The target, a PqqD family protein from a Verrucomicrobiota bacterium, posed a mixed chemical problem. Its strands offered hydrophobic side chains to cover, acidic groups to pair and backbone groups to hydrogen-bond, with a helical surface alongside.

Target sequence: MTMDSIVVAGNDQVTTDLDGETIGLQMANGIYFNLNPVGTSVWKLIQEPRKVRRIYEELINEYTVQPEVCERDLLALLQQLAEAQLVIVES

The starting antibody Fv: VH: QVQLVQSGAEVKKPGSSVKVSCKASGGSTRRSEISWVRQAPGQGLEWMGRIFFVLDITNYAQKFQGRVTITADKSTSTAYMELSSLRSEDTAVYYCARMRMPNIFEEDYDTYWGQGTLVTVSS VL: DIQMTQSPSSVSASVGDRVTITCRASQGSRGSEAWYQQTPGKAPKLLIYAGDILYSGVPSRFSGSGSGTDFTLTISSLQPEDFATYYCQQNATLEDTFGPGTKVDIK

The two are predicted to dock like this:
Amino acid sequence: MTMDSIVVAGNDQVTTDLDGETIGLQMANGIYFNLNPVGTSVWKLIQEPRKVRRIYEELINEYTVQPEVCERDLLALLQQLAEAQLVIVES
Amino acid sequence: QVQLVQSGAEVKKPGSSVKVSCKASGGSTRRSEISWVRQAPGQGLEWMGRIFFVLDITNYAQKFQGRVTITADKSTSTAYMELSSLRSEDTAVYYCARMRMPNIFEEDYDTYWGQGTLVTVSS
Amino acid sequence: DIQMTQSPSSVSASVGDRVTITCRASQGSRGSEAWYQQTPGKAPKLLIYAGDILYSGVPSRFSGSGSGTDFTLTISSLQPEDFATYYCQQNATLEDTFGPGTKVDIK
């Protein structure tokens, strides 16, 4: 997973919004997940294929965070979602 | 701090139904999953099914499909399990439990079990 | 529809012994394994989740390992309070199937 990777949400999740967060269930592997408000912003952006760098740019513009922290945490989040098969990495 | 409190013991006749309640109290349960697990005397644990409250999704173990109905009332944070066509082998302690945790966030893993409800099926 | 087995079905061991319990599941993925402890008359208590993560408050003598369909619980030095029945669980699907249990008796 790199800043030049293209990511998109997988197809087998059922999700809903709860108080600015995302609650979801992956119907094939049974992964039950909760995304905090920042993670919810990321999740909404990847409903269409999106370059990680573009996601990063949206987060830096929207939140007060150090660039290095944002990049590290975004890549870690996307890697966790990919490992859980909630996100597809298209290169 | 979250507690799962179940309805009291019941004695039932074969062929009847039982409905056990499980109320979550003492904290927020908005993200709740509630499973039902039974244990016959001297036997192991048997997962029966669950409900995800917010998603309103239920899953049933194949053994109980067609006999068990799991529902929830989100306004009271209460789950219900109804088992129909009771037989003597359905005599068991029935537990509710929060068993599914968000798999992405490992550090906030909380599980809770109700106190159990004895259901006795005898003629 | 997950099939689960546990081995052994029971064990008698002395305080200080190393005890290993194994579980086999017909389906599973790495990180979807759990272990529960139950003492008579009480609800089960989570020991290990996500394959090898120790639940809060559980002593470090408990550890888990495995490959998703074959996984183990190890008690490195058995204590008197570890007299209980232990259940594995697989949660890699929408089902949360328990194994049949292993009774540990302390001699």

Binder residues are labelled heavy or light and numbered sequentially along each chain; all others are the target's. Every structure, and every gain, loss or tie in binding, was estimated by computation rather than measured.

## Trial 1

Valine replaced heavy Ile104, which touched Leu81. Serine replaced heavy Glu106 and glycine light Thr93, neither in firm contact. Predicted affinity stayed near that of the starting design, which remained the baseline. The valine met Phe33, and backbone hydrogen bonds formed to Tyr32 and Asn29, without net benefit.

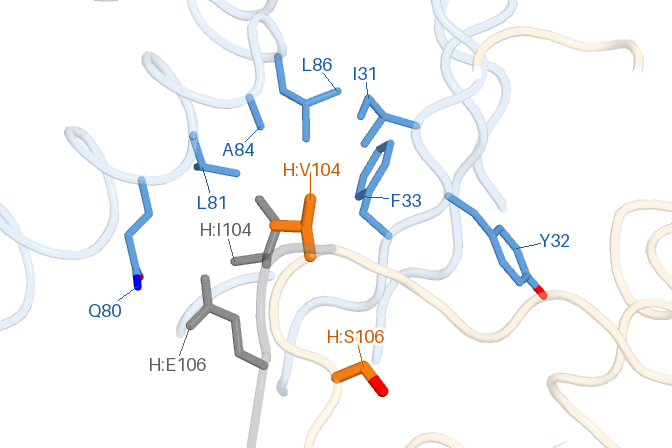
Valine at heavy 104 and serine at heavy 106 near Tyr32, Phe33 and Leu81, with old side chains gray, new ones orange and target residues blue. Only one of the repeated predictions is pictured each time, with dashes for its possible hydrogen bonds; a bond that most other predictions lack is treated as absent in the text.

## Trial 2

Tyrosine replaced heavy Phe52, which lay against Leu25 and Tyr32. Aspartate replaced heavy Leu55, which covered Val14, Thr15, Thr16, Gly24 and Leu25, and tryptophan replaced heavy Phe105, beside Leu35. Bearing these changes, the binder was predicted to bind far less strongly. No reliable pose emerged; burying a carboxylate where leucine had been was plausibly costly.

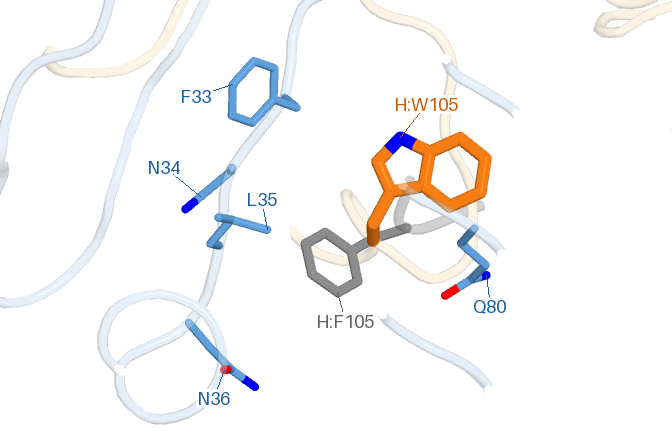
Tryptophan at heavy 105 near Leu35 and Asn36, overlaid on the baseline pose.

## Trial 3

Isoleucine replaced heavy Pro102, which grazed Tyr32 through Asn34, and serine replaced heavy Asn103, backbone-bonded to Tyr32. Glutamate replaced light Leu94, which covered Leu25, Met27 and Gly30. The combination severely impaired predicted binding. The serine lost the backbone bond, and the glutamate made no lasting contact, probably because charge suited that nonpolar patch poorly.

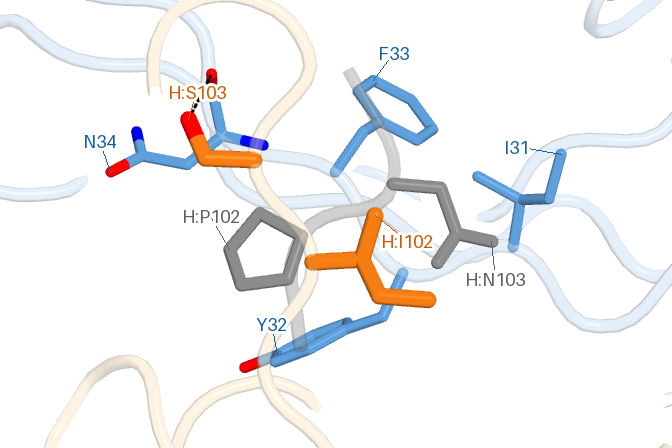
Isoleucine at heavy 102 and serine at heavy 103 beside Ile31 through Asn34.

## Trial 4

Alanine replaced heavy Val54, which touched Leu18. Tyrosine replaced heavy Glu107 and aspartate light Arg30, both without stable contacts. Predicted affinity improved, and this design became the baseline. The alanine met Ile23 and the tyrosine Asn36, while the aspartate stayed unengaged. Heavy Arg31 gained a salt bridge to Asp19, and heavy Arg100 and Asn103 engaged Tyr32 further. The smaller alanine may have allowed closer seating, but no change was tested alone.

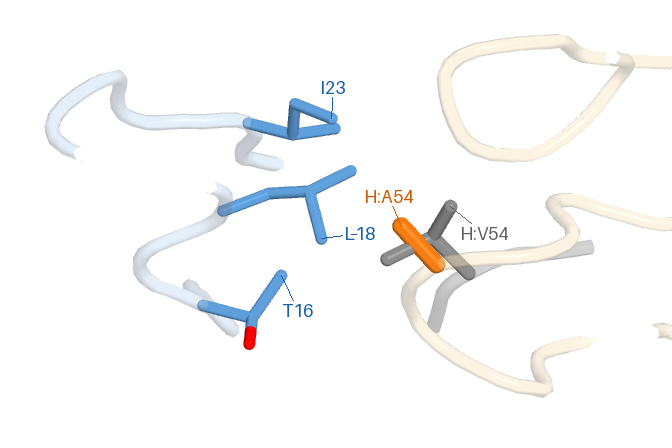
Alanine in place of heavy Val54, near Thr16, Leu18 and Ile23.

## Trial 5

Asparagine replaced heavy Arg30, which touched Leu18 and paired with Asp19. Aspartate replaced heavy Pro102, against Tyr32 and Asn34, and glutamine replaced heavy Asn103, which touched Ile31 and bonded to Tyr32. With these changes, predicted binding was about as strong, and the baseline stood. The glutamine preserved its predecessor's contacts and the aspartate met Phe33. The asparagine formed no salt bridge, suggesting that this one was dispensable here.

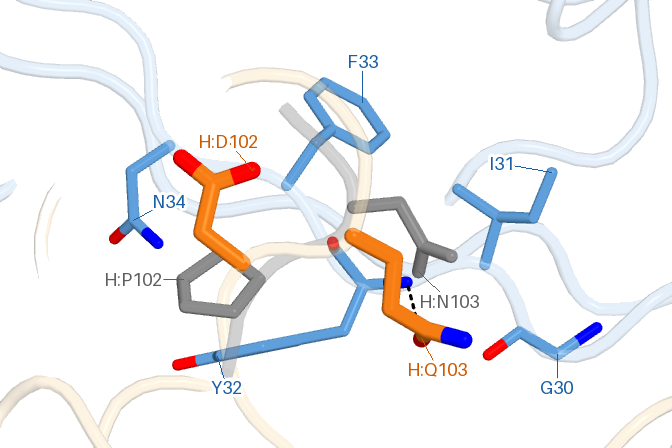
Glutamine at heavy 103 and aspartate at heavy 102 along Gly30 through Asn34.

## Trial 6

Asparagine replaced heavy Phe52 and arginine heavy Leu55, neighbours on the target's strands. Valine replaced heavy Ile104, now backbone-bonded to Tyr32 and Asn34 and touching Phe33, Gln80 and Leu81. The set sharply weakened predicted binding and gave no dependable pose. Since valine had been tolerated in trial 1, the two polar replacements were the likelier cause.

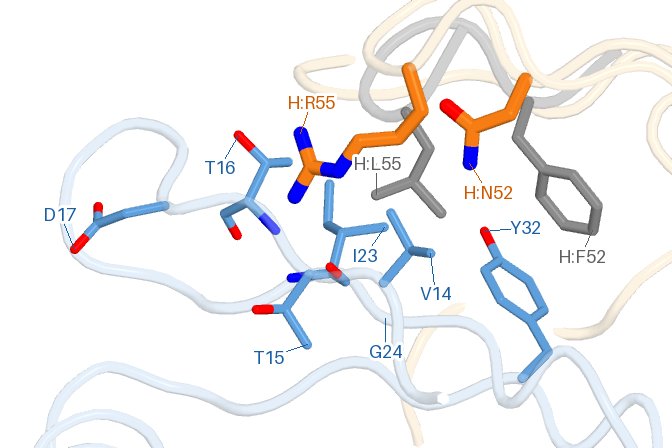
Arginine at heavy 55 and asparagine at heavy 52 near Thr16, Ile23 and Tyr32, overlaid on the baseline pose.

## Trial 7

Asparagine replaced heavy Arg31, which paired with Asp19 and Glu21, touched Leu18 and Ile23, and bonded to Tyr32. Leucine replaced heavy Arg100, which touched Tyr32 and bonded to the Gly30 backbone, and aspartate replaced light Leu94, over Leu25, Met27 and Gly30. Predicted affinity fell far below the baseline. None of the new residues held a contact, so lost charge pairing, hydrogen bonding and hydrophobic cover probably compounded.

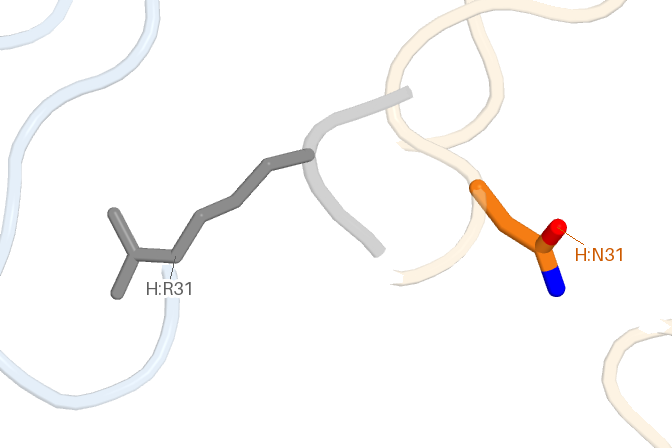
Asparagine in place of heavy Arg31, with the baseline binder overlaid on the new pose and no target residue near enough to draw.

## Trial 8

Asparagine again replaced heavy Arg31, the partner of Asp19 and Glu21. Leucine replaced heavy Ile57, which touched Val14, Leu25 and Met27, and threonine replaced heavy Glu106, now against Leu35 and Asn36. This binder was predicted to bind less strongly. The neutral asparagine kept Ile23 and Tyr32 but lost both salt bridges, and the leucine lost Leu25. The threonine's new backbone bond to Asn34 apparently could not compensate.

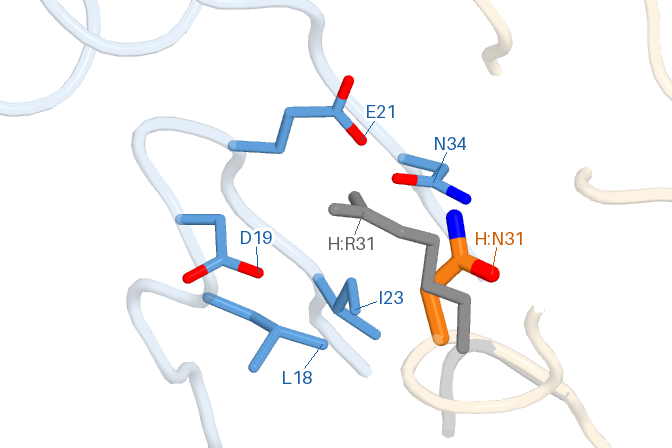
Asparagine in place of heavy Arg31, near Asp19, Glu21 and Ile23.

## Trial 9

Lysine replaced heavy Arg31 at the acidic pair, while tryptophan replaced heavy Phe52 and valine heavy Ile57, both of which touched Leu25. The changes impaired predicted binding. The tryptophan retained Leu25 and Tyr32, but the valine reached only Met27. Lysine paired with Glu21 alone, perhaps because its amino group could not span both acids as arginine's broader guanidinium had.

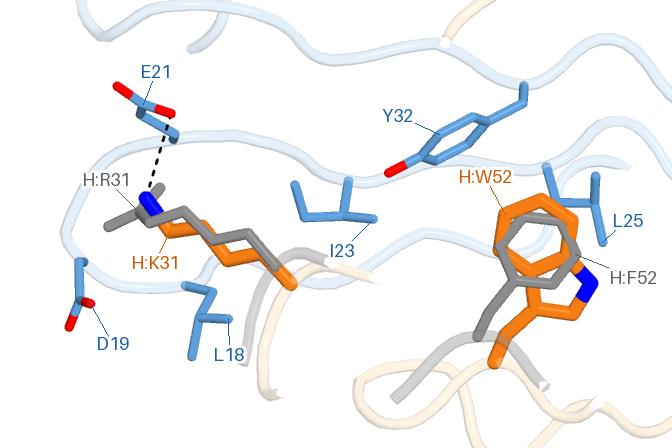
Lysine at heavy 31 and tryptophan at heavy 52 near Asp19, Glu21, Leu25 and Tyr32.

## Trial 10

Valine replaced heavy Phe52 and serine heavy Pro102, both against Tyr32. Histidine replaced light Thr93, which skimmed Asn29 and Gly30. Predicted affinity dropped steeply. The valine lost Leu25, the other two made only glancing contact, and heavy Arg31 and Asn103 lost backbone bonds to Tyr32. Smaller side chains may have left that tyrosine poorly supported.

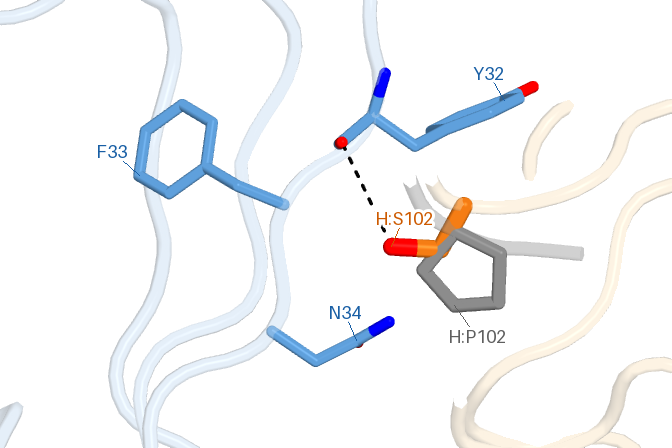
Serine in place of heavy Pro102, beside Tyr32, Phe33 and Asn34.

## Trial 11

Histidine replaced heavy Leu55, which covered Val14 through Thr16, Ile23 and Gly24. Phenylalanine replaced heavy Tyr107, against Asn36, and leucine replaced heavy Tyr109, hydrogen-bonded to Tyr32. So altered, the binder was expected to bind much more weakly. Its placement was uncertain, but a polar ring on the strands and a missing hydroxyl for Tyr32 were both plausible liabilities.

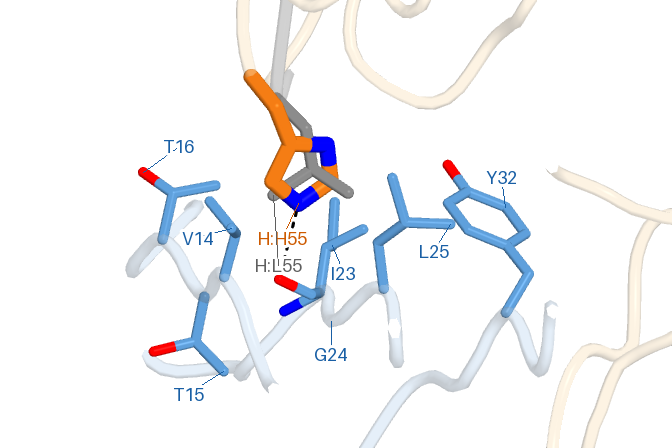
Histidine in place of heavy Leu55, near Val14, Thr16 and Ile23.

## Trial 12

Leucine replaced heavy Ala54 and tryptophan heavy Leu55, both touching Ile23, and lysine replaced heavy Tyr109, the partner of Tyr32. Together they weakened predicted binding. The leucine kept Ile23, and the tryptophan added Leu25, Tyr32 and a hydrogen bond to Thr16. However, the lysine was unengaged and heavy Ile57 lost Val14, so the extra bulk may have displaced neighbours.

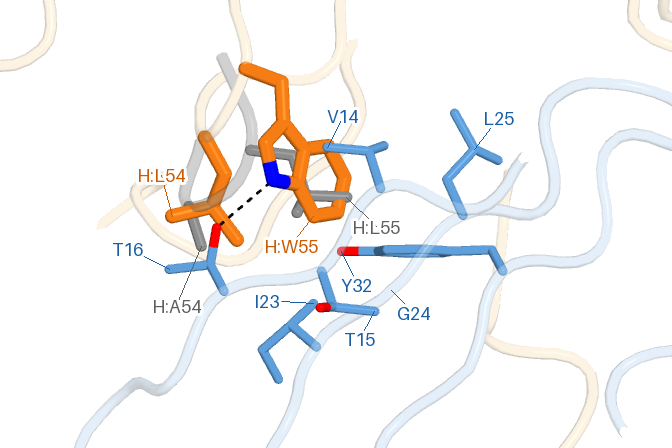
Tryptophan at heavy 55 and leucine at heavy 54 near Thr16, Ile23 and Tyr32.

## Trial 13

Leucine replaced heavy Pro102, against Tyr32 and Asn34. Phenylalanine replaced heavy Ile104, against Phe33, Gln80 and Leu81, and aspartate replaced heavy Tyr107, against Asn36. Predicted affinity declined. The leucine made backbone bonds to Tyr32 and Asn34, and the phenylalanine reached Leu35, Leu77 and Leu86 as well. These gains were perhaps outweighed as the aspartate left Asn36 and heavy Arg31 lost Asp19.

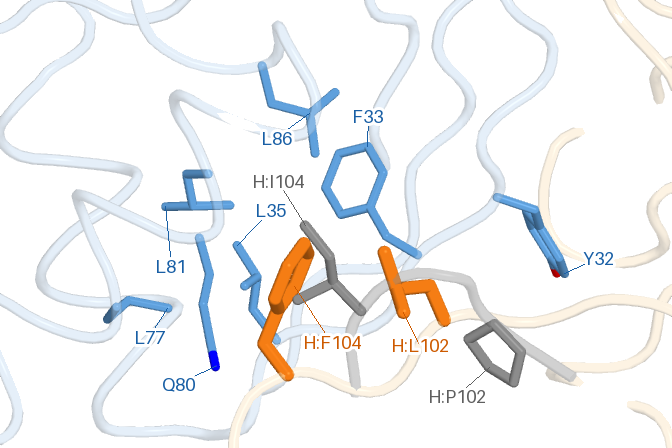
Phenylalanine at heavy 104 and leucine at heavy 102 near Phe33, Leu77 and Leu81.

## Trial 14

Glutamate replaced heavy Leu55 on the strands, lysine replaced heavy Arg100, bonded to Gly30, and tyrosine replaced light Thr93, loosely beside Asn29. The resulting binder was predicted to bind far less strongly and could not be placed reliably. As in trial 2, the cost of stripping water from a carboxylate was a likely contributor.

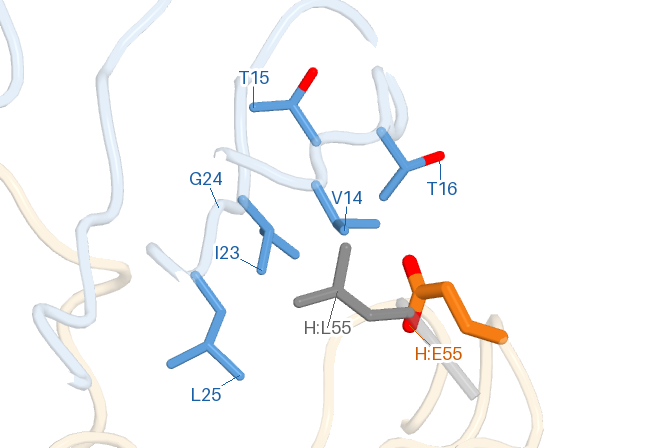
Glutamate in place of heavy Leu55 near Val14, Thr16 and Ile23, overlaid on the baseline pose.

## Trial 15

Glutamate replaced heavy Arg30, the partner of Asp19, while methionine replaced heavy Phe52 and tryptophan heavy Leu55 on the strands. The combination greatly impaired predicted binding, leaving no trustworthy pose. Tryptophan had permitted one in trial 12, so repulsion from Asp19 or loss of the phenyl ring may have added to the damage.

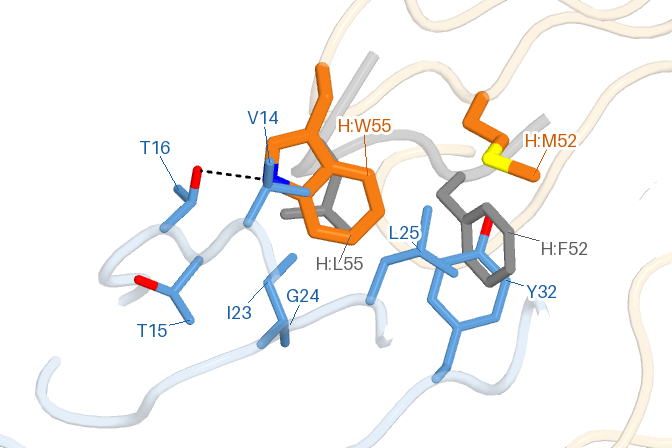
Tryptophan at heavy 55 and methionine at heavy 52 near Thr16, Leu25 and Tyr32.

## Trial 16

Leucine replaced heavy Phe52 and valine heavy Leu55, shrinking both strand contacts, and asparagine replaced heavy Tyr107, against Asn36. Predicted affinity was greatly diminished, with no credible pose. Both strand-facing residues had remained nonpolar, suggesting that size and shape also mattered.

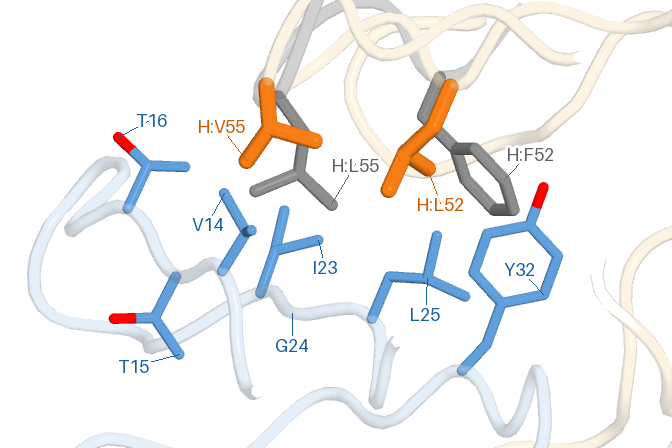
Valine at heavy 55 and leucine at heavy 52 near Val14, Leu25 and Tyr32.

## Trial 17

Proline replaced heavy Phe105, which now only brushed Asn34. Asparagine replaced light Ile53, which lacked stable contacts, and tyrosine replaced light Ala92, which grazed Asn29. Carrying these changes, the binder was predicted to bind more strongly and became the baseline. The new residues touched little, and hydrogen bonds to Tyr32 and Asn36 were lost, as was heavy Tyr107's contact. The contacts did not explain the gain, although proline may have stiffened the heavy CDR3 loop.

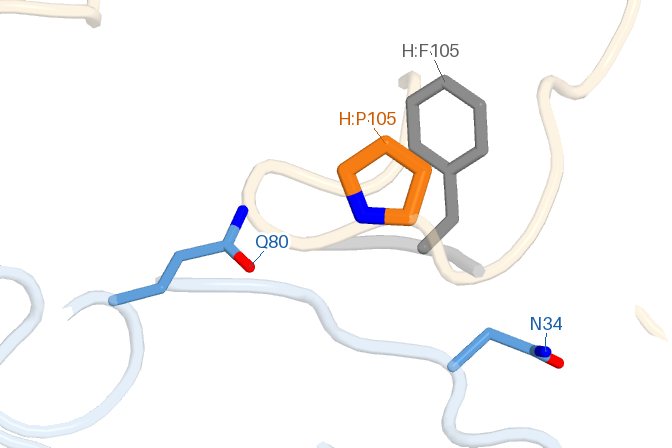
Proline in place of heavy Phe105, near Asn34 and Gln80.

## Trial 18

Serine replaced heavy Arg30, which touched Leu18 and paired with Asp19. Isoleucine replaced heavy Glu33, which skimmed Tyr32, and glycine replaced light Thr93, lightly against Asn29 and Gly30. These changes weakened predicted binding. The isoleucine settled against Tyr32, but the salt bridge vanished and heavy Arg100 lost its bond to Gly30. Since trial 5 had tolerated losing that bridge, it was probably not the whole explanation.

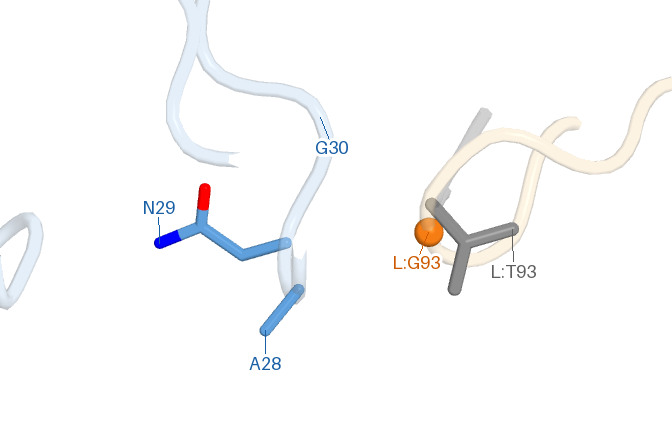
Glycine in place of light Thr93, beside Ala28, Asn29 and Gly30.

## What the target favored

The best design came from trial 17 and had a confidently modelled interface. It carried heavy Ala54, Pro105 and Tyr107 with light Asp30, Asn53 and Tyr92.

Final sequence: VH: QVQLVQSGAEVKKPGSSVKVSCKASGGSTRRSEISWVRQAPGQGLEWMGRIFFALDITNYAQKFQGRVTITADKSTSTAYMELSSLRSEDTAVYYCARMRMPNIPEYDYDTYWGQGTLVTVSS VL: DIQMTQSPSSVSASVGDRVTITCRASQGSDGSEAWYQQTPGKAPKLLIYAGDNLYSGVPSRFSGSGSGTDFTLTISSLQPEDFATYYCQQNYTLEDTFGPGTKVDIK

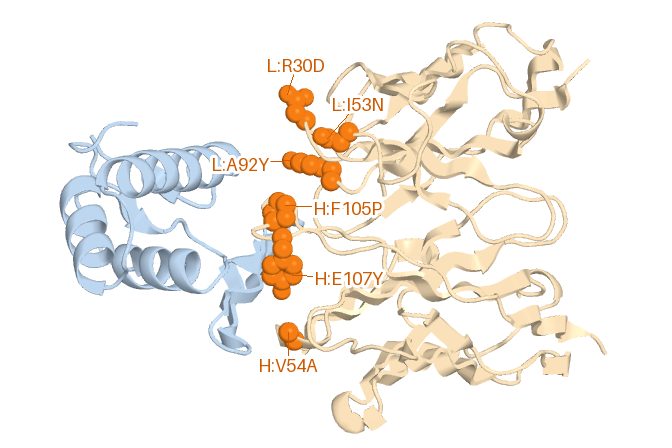
The final complex, with the target pale blue, the binder pale orange and side chains differing from the start as orange spheres.

The predictions favored hydrophobic cover of the strands: phenylalanine at heavy 52 against Leu25 and Tyr32, leucine at heavy 55 over Val14 through Thr16 and Ile23 through Leu25, isoleucine at heavy 57, and leucine at light 94 beside Met27. Small alanine suited heavy 54. At the acidic edge they favored arginine at heavy 31, spanning Asp19 and Glu21, with heavy Arg30 in a supporting role.

In heavy CDR3, the favored design bonded Arg100 to the backbone of target Gly30 and paired the backbones of heavy 103 and 104 with target Tyr32 and Asn34. A nonpolar side chain at heavy 104 reached Phe33 and the helix around Leu81.

Although changes were never tested singly, the predictions argued against polar or smaller residues at heavy 52 and 55, acids at light 94, replacing heavy Arg31, and adding bulk merely to gain contacts.